Designing a minibinder against a Mucilaginibacter protein

The target was a Mucilaginibacter protein annotated as a viral A-type inclusion protein, or possibly one domain of it. Its site lay along two helical stretches and an adjoining loop, where methionines and leucines sat beside acidic side chains.

Target sequence: MNKLVYIAVSVLMLSACANAKKEEKVLQKEVLDSHEKVMANDEKAMINKMKLDTLIKKADSLKLNKQEAVELSNKLVYADEKMSDWMGKLSLDNSGKNHDDIMKYWEAQKIQVKQIDSMLVDATAQSEAYLQKNVKK

Starting minibinder, 77 residues long: SVFETLRDYSREILALGRRKGEPLDILRRELGKVTEEARRHGENVDKEDLKRRLRELGKTVRDREVRFAIKVLTSEV

Folding the sequences together gives this model.
């Protein structure tokens, strides 16, 4: 009986450990996949930043609101810098942590990458509206 | 395997580098060296040395997305 109990407990513990690792990898993959989408939005943001910088150089001759263009360019740069900081600081080796701490870490990263995406999308939308209003063909 | 991981991720990293305009000569050379090392040594390969070499390669990469992809590869080794 004690031998069979030890065997059964060992099998259950092994299965629970394998399931925990799978859950961690699934969440990690979700975050990394989200990052790919955010990078597409960052590309759009940086295109608008380039367009704004061109207008800023011409602002006086075009009689544009230079302050608004600079503020929008700064919002785009800020969101881009937050993305860069996140990519550089992300810990991909969490093997020293227990399951609960690894899951908490990746849930926090999921929230952070979504917040960065929101900053990019919002700044891109605002800059696009400004560009449409102030760029004449 | 470590070899298969390095081979497959290197293909994706080089494709990404091409799309992003990253200089490919150093990237292709150094990824090839670590992949060949893994092929020759199999499961006996010194993983910590491979990770170190990948981190050093990442420092030479201009594009942050290519650099991030190398970081992901390093974690899979």
């Amino acid at each position: 009986m004690n031998k069979l109990v030890y065997i059964a407990v060992s099998v259950l513990m092994l299965s629970a450990c394998a399931n925990a690792k799978k859950e961690e990898k699934v969440l990690q993959k979700e975050v990394l996949d989200s990052h790919e989408k955010v990078m597409a939005n960052d590309e759009k943001a940086m295109i608008n930043k380039m367009k704004l910088d061109t207008l800023i150089k011409k602002a006086d001759s075009l009689k544009l609101n230079k302050q608004e263009a600079v503020e929008l360019s700064n919002k785009l740069v800020y969101a881009d810098e937050k993305m860069s900081d996140w990519m550089g600081k992300l810990s991909l080796d969490n093997s020293g942590k227990n399951h609960d701490d690894i899951m908490k870490y990746w849930e926090a990263q999921k929230i952070q990458v979504k917040q960065i995406d929101s900053m990019l999308v919002d700044a891109t939308a605002q800059s696009e509206a400004y560009l449409q209003k102030n760029v004449k063909k | 395997s470590v070899f298969e991981t390095l081979r497959d991720y290197s293909r994706e990293i080089l494709a990404l580098g091409r799309r992003k305009g990253e200089p490919l000569d150093i990237l292709r050379r150094e990824l090839g060296k670590v992949t060949e090392e893994a092929r020759r040594h199999g499961e006996n390969v010194d993983k910590e040395d491979l990770k170190r070499r990948l981190r050093e390669l990442g420092k030479t990469v201009r594009d942050r997305e290519v650099r991030f992809a190398i970081k992901v590869l390093t974690s899979e080794v």

The binder met the site with its fourth helix. Each variant was made from the best design so far, called the template, and compared with it. All structures and outcomes here were computed predictions, and none was checked by experiment.

The first variant changed F to Y at position 68 and K to M at position 71, both in the fourth helix. F68 had rested against target L32, H35, W86, M87 and L90, while K71 had touched target L92 and hydrogen-bonded to the backbone of M87, G88 and L90. The pair was worth a look, because it impaired predicted binding. The variant could not be placed reliably on the target. Burying a hydroxyl or losing the lysine's hydrogen bonds might each have been responsible.

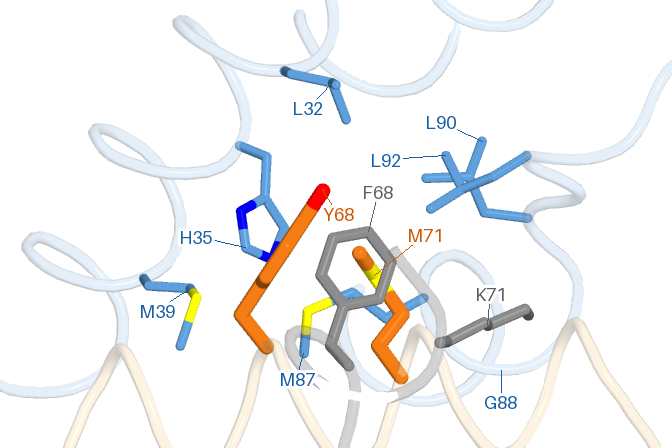
F to Y at position 68 and K to M at position 71 near target H35, M87 and L90, with old side chains gray, new ones orange and target residues blue. These views use one predicted model apiece and draw its polar contacts as dashes; a bond that most other predictions lack is treated as absent in the text.

Next came E to Y at position 65, also in the fourth helix, where the glutamate had touched only target M39. One would expect this variant to bind far more tightly than the template, and it became the new template. The tyrosine lay against target H35, M39, D42, M83 and M87 and hydrogen-bonded to D42. The binder's first helix joined in, with L16 and K20 meeting target M39 and R19 forming a salt bridge to target E43, although binder R64 let go of target D42 and M87. The ring probably filled a methionine-lined hollow while removing a negative charge from acidic surroundings.

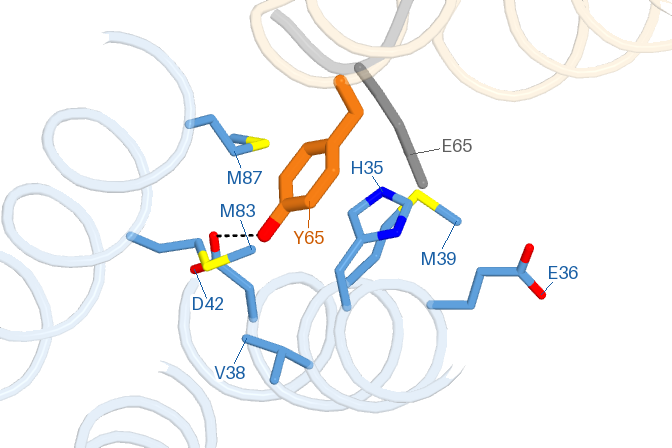
E to Y at position 65, with target H35, M39, D42, M83 and M87.

Another variant combined R to Q at position 19 with R to H at position 64. R19 had paired with target E43, while R64 had paired with target D80 and touched S84. With both substitutions in place, the target was predicted to be engaged worse than by the template. Q19 hydrogen-bonded to target E43 and H64 still touched target S84, but both salt bridges were gone. Lost charge pairing was the likely cost, at either position or both.

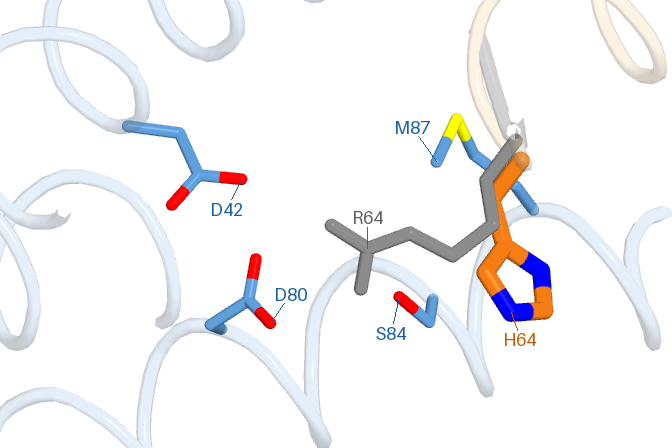
R to H at position 64, with target D42, D80, S84 and M87.

K to L at position 20 replaced a lysine that had leaned on target M39 and E43 and formed a salt bridge with the latter. When it was applied, predicted binding stayed about the same, and the template was kept. The leucine only grazed those residues, while binder R64 traded target S84 for D42 and M87. The lysine's contacts seemed dispensable, or else that shift compensated.

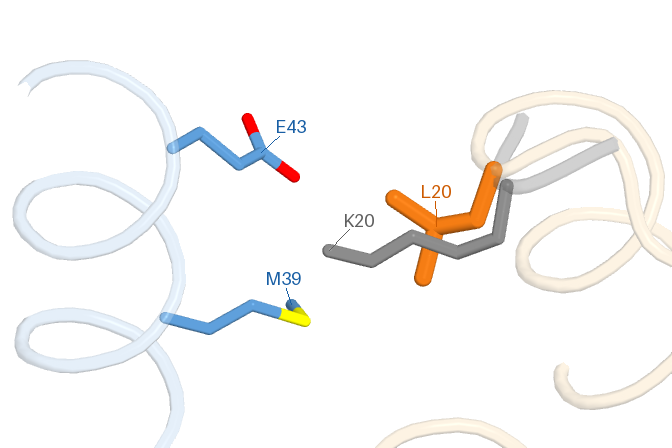
K to L at position 20, with target M39 and E43.

Y to W at position 65 enlarged the ring seated among target H35, M39, D42, M83 and M87. The variant's predicted affinity decreased sharply. Tryptophan kept the hydrogen bond to target D42 but touched V38 instead of H35. Binder R64 regained target D42 and M87, while binder F68 lost target L32. The larger ring may have pushed the helix out of its close fit.

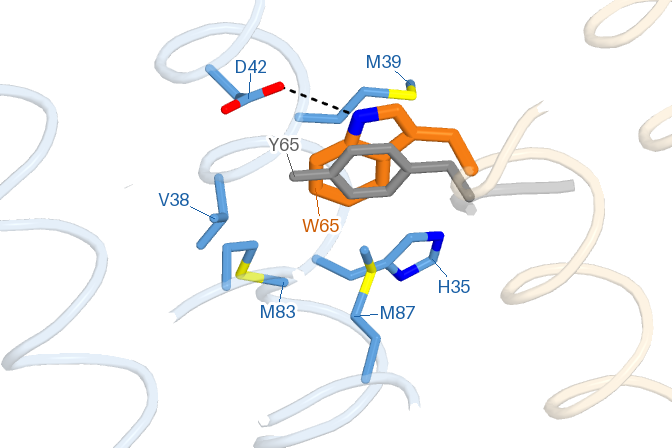
Y to W at position 65, with target H35, V38, M39 and D42.

The next variant changed R to A at position 18, in the first helix, and D to A at position 49, in the third. Neither residue had made lasting contact with the target. Set against the template, this was a stronger predicted binder, and both substitutions were carried forward. The alanines made no lasting contact either, so the interface did not explain the gain. Alanine's preference for helices may have steadied the fold.

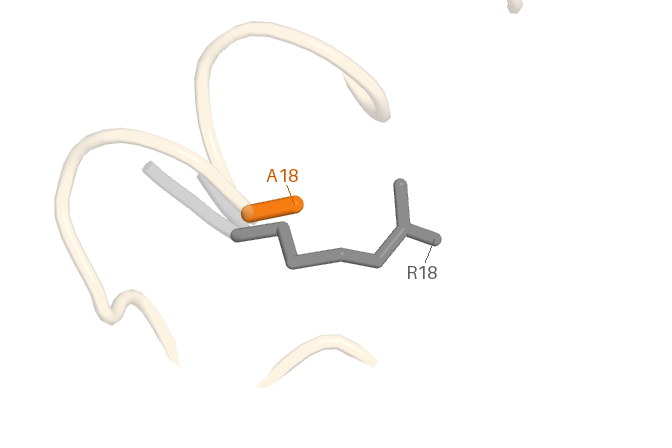
R to A at position 18, with no target residue near enough to draw.

K to S at position 71 shortened the side chain that had reached target L92 and the backbone of M87, G88 and L90. It deserved attention because it greatly impaired predicted binding. Serine merely brushed target L92, and binder R64 again swapped target S84 for D42 and M87. Lysine's length and amino group were probably needed to reach the backbone carbonyls where the target's helix ended.

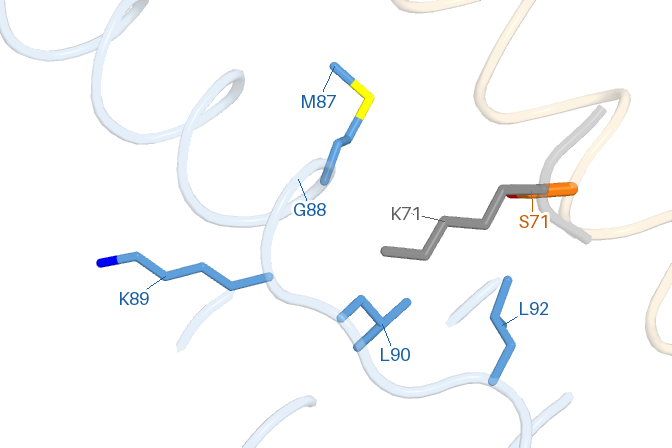
K to S at position 71, with target M87, G88, L90 and L92.

R to K at position 64 replaced the arginine that had paired with target D80 and touched S84. One would expect this variant to bind more tightly than the template, and it took over that role. The lysine formed salt bridges with target D42 and D80, hydrogen-bonded to S84 and the D80 backbone, and lay against S84 and M87. Its compact charged tip probably fitted between the acids better than arginine's broad one.

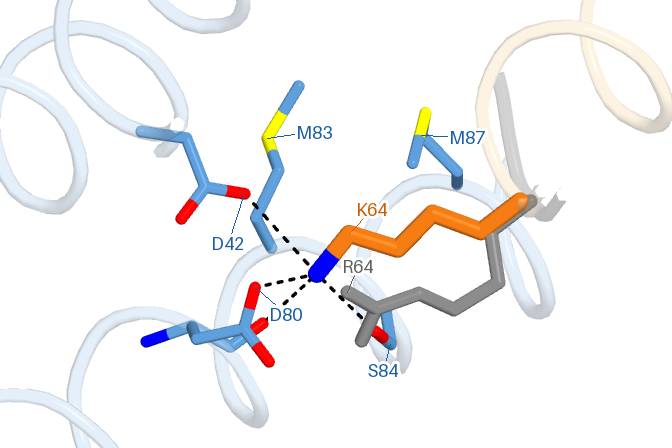
R to K at position 64, with target D42, D80, S84 and M87.

R to K at position 19 came together with Y to H at position 65. R19 had paired with target E43, and Y65 had filled the hollow beside target H35 and D42. With these in place, the modelled engagement was far worse than the template's. The salt bridge to E43 and hydrogen bond to D42 survived, but H65 missed target H35, and binder K20 lost target M39. The smaller, more polar ring was a plausible cause, though neither substitution was tested alone.

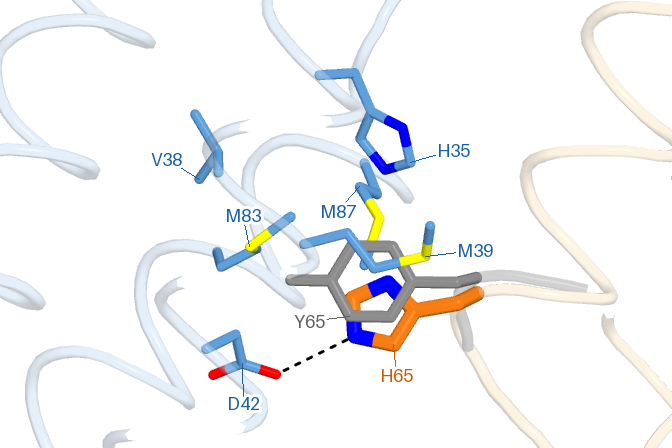
Y to H at position 65, with target H35, M39, D42, M83 and M87.

Y to F at position 65 was paired with F to L at position 68. Y65 had hydrogen-bonded to target D42, and F68 had covered target L32, H35, M87 and L90. When both were applied, binding was predicted to weaken greatly. No dependable bound arrangement emerged, leaving it unclear how much the missing hydroxyl or the missing ring mattered.

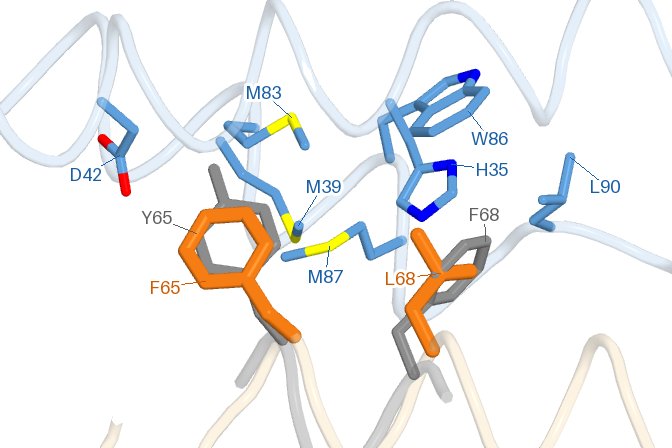
Y to F at position 65 and F to L at position 68, with target H35, D42, M87 and L90.

F to L at position 68 was then made alone, removing the ring from target L32, H35, M87 and L90. Predicted affinity fell steeply. Again the binder's placement was uncertain, suggesting that leucine could not replace a broad aromatic face. This substitution could account for the previous result, so the effect of phenylalanine at position 65 remained unknown.

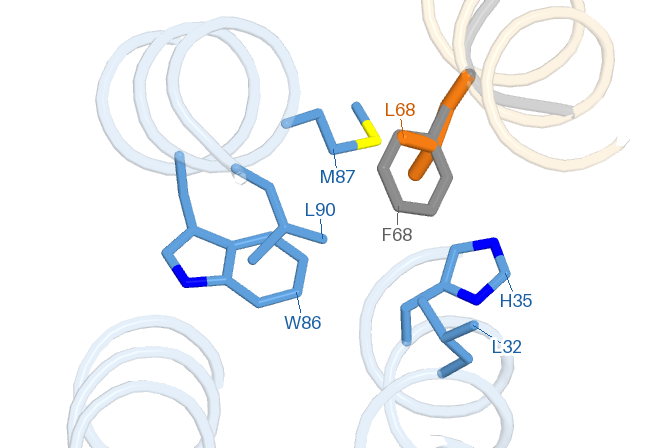
F to L at position 68, laid onto the template's pose, with target L32, H35, W86, M87 and L90.

V to A at position 72 trimmed a fourth-helix residue that had rested on target L32. Set against the template, the variant was a far weaker predicted binder. Alanine lost target L32 and only skimmed L92, while binder K64 gained target M83 but lost its bond to the D80 backbone. Valine's branches probably sealed the edge of the hydrophobic patch.

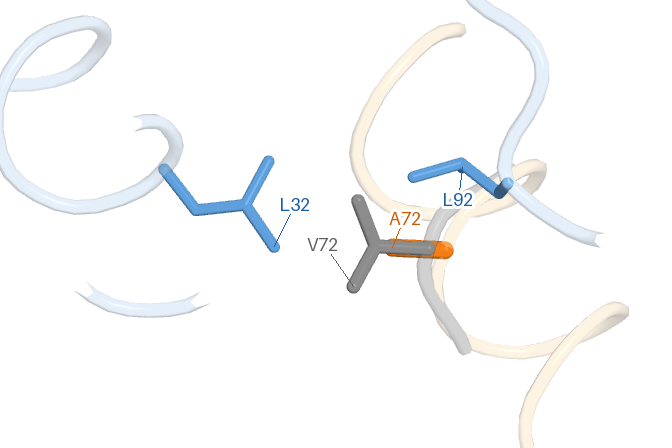
V to A at position 72, with target L32 and L92.

K to A at position 64 was combined with S to A at position 75. K64 had engaged target D42, D80, S84 and M87, and S75 had touched target L92. The pair merited a look, because it impaired predicted binding. A64 scarcely reached target S84 and M87, whereas A75 kept its contact. Binder F68 gained target W86, and binder V72 lost target L32. The lost salt bridges seemed the likelier cause, though this was not isolated.

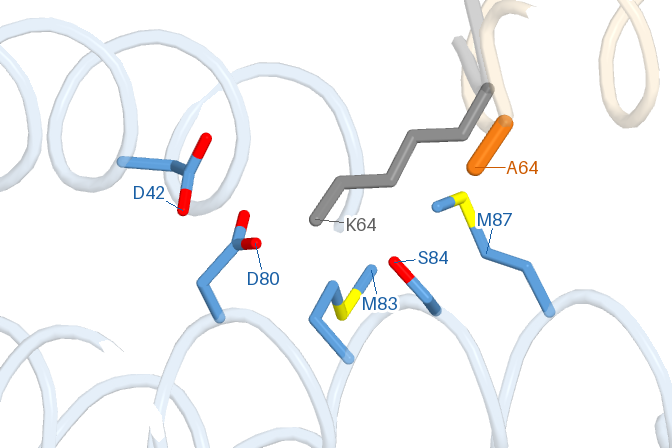
K to A at position 64, with target D42, D80, S84 and M87.

K to P at position 20 replaced the first-helix lysine that had met target M39 and E43. One would expect this variant to bind more weakly than the template. Proline made no lasting target contact. Since leucine had given up much the same contacts without penalty, proline probably also disturbed the helix.

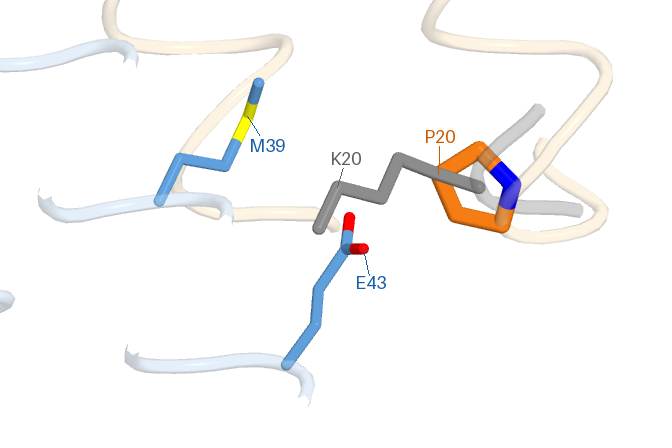
K to P at position 20, with target M39 and E43.

S to I at position 75 enlarged the fourth-helix residue beside target L92. With isoleucine in place, the target was predicted to be engaged far worse than by the template. It still touched L92, so the contacts offered no explanation. A bulky, branched side chain may have crowded the target's loop.

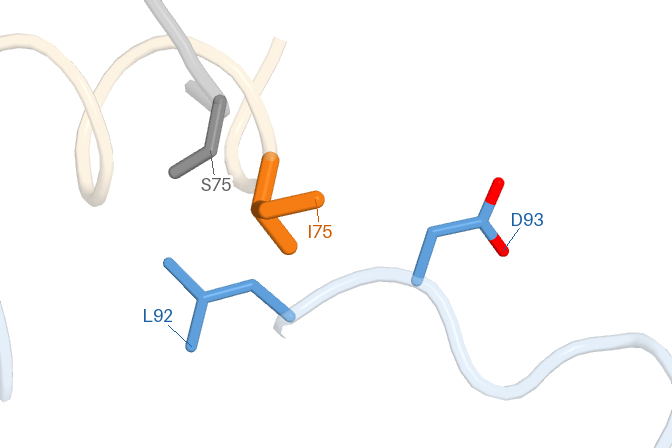
S to I at position 75, with target L92 and D93.

Y to E at position 65 restored the starting residue where tyrosine had met target H35, M39, D42, M83 and M87. When it was applied, binding was expected to weaken greatly. Glutamate still touched target M39 and M87 but sat near the like charge of D42. Binder K20 lost target M39 and binder K64 lost its bond to the target's D80 backbone, though binder F68 gained target W86. Repulsion and an underfilled hollow probably both contributed.

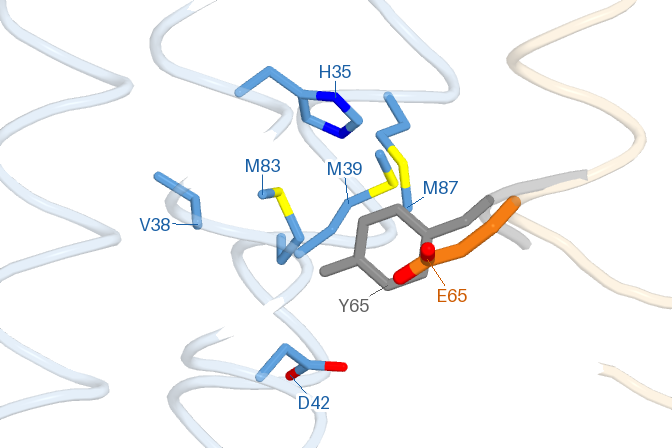
Y to E at position 65, with target H35, M39, D42, M83 and M87.

The best design overall carried R to A at position 18, D to A at position 49, R to K at position 64 and E to Y at position 65. It was predicted to bind far better than the starting design, with a confidently modelled interface.

Final sequence: SVFETLRDYSREILALGARKGEPLDILRRELGKVTEEARRHGENVDKEALKRRLRELGKTVRDKYVRFAIKVLTSEV

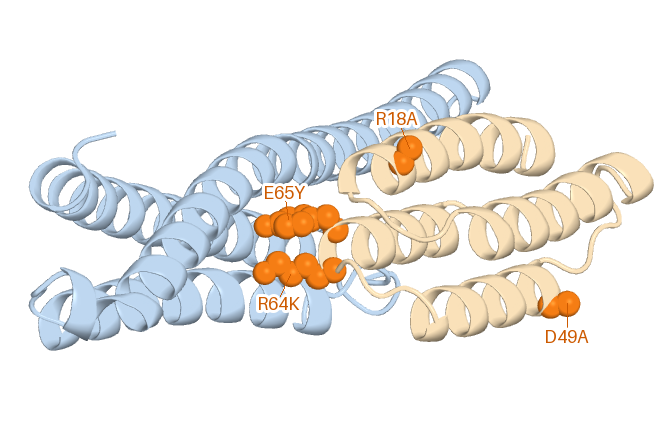
The final complex, with the target pale blue, the binder pale orange and side chains that differ from the start as orange spheres.

The predictions favored a hydrophobic center on the binder's fourth helix: tyrosine at position 65 among the target's methionines and bonded to its D42, phenylalanine at 68 over target L32, H35, M87 and L90, and valine at 72 against target L32. They favored lysines on either side, at 64 between target D42 and D80 and at 71 reaching the backbone where the target's loop began. Arginine at 19 facing target E43, a small serine at 75 and the alanine pair at 18 and 49 completed the preferred design, while position 20 accepted lysine or leucine.

They disfavored tryptophan or glutamate at 65, leucine at 68, shortened side chains at 71 or 72, isoleucine at 75 and proline at 20. Histidine at 65, tyrosine at 68, methionine at 71 and loss of positive charge at 19 or 64 also looked unfavorable, but were seen only alongside other substitutions.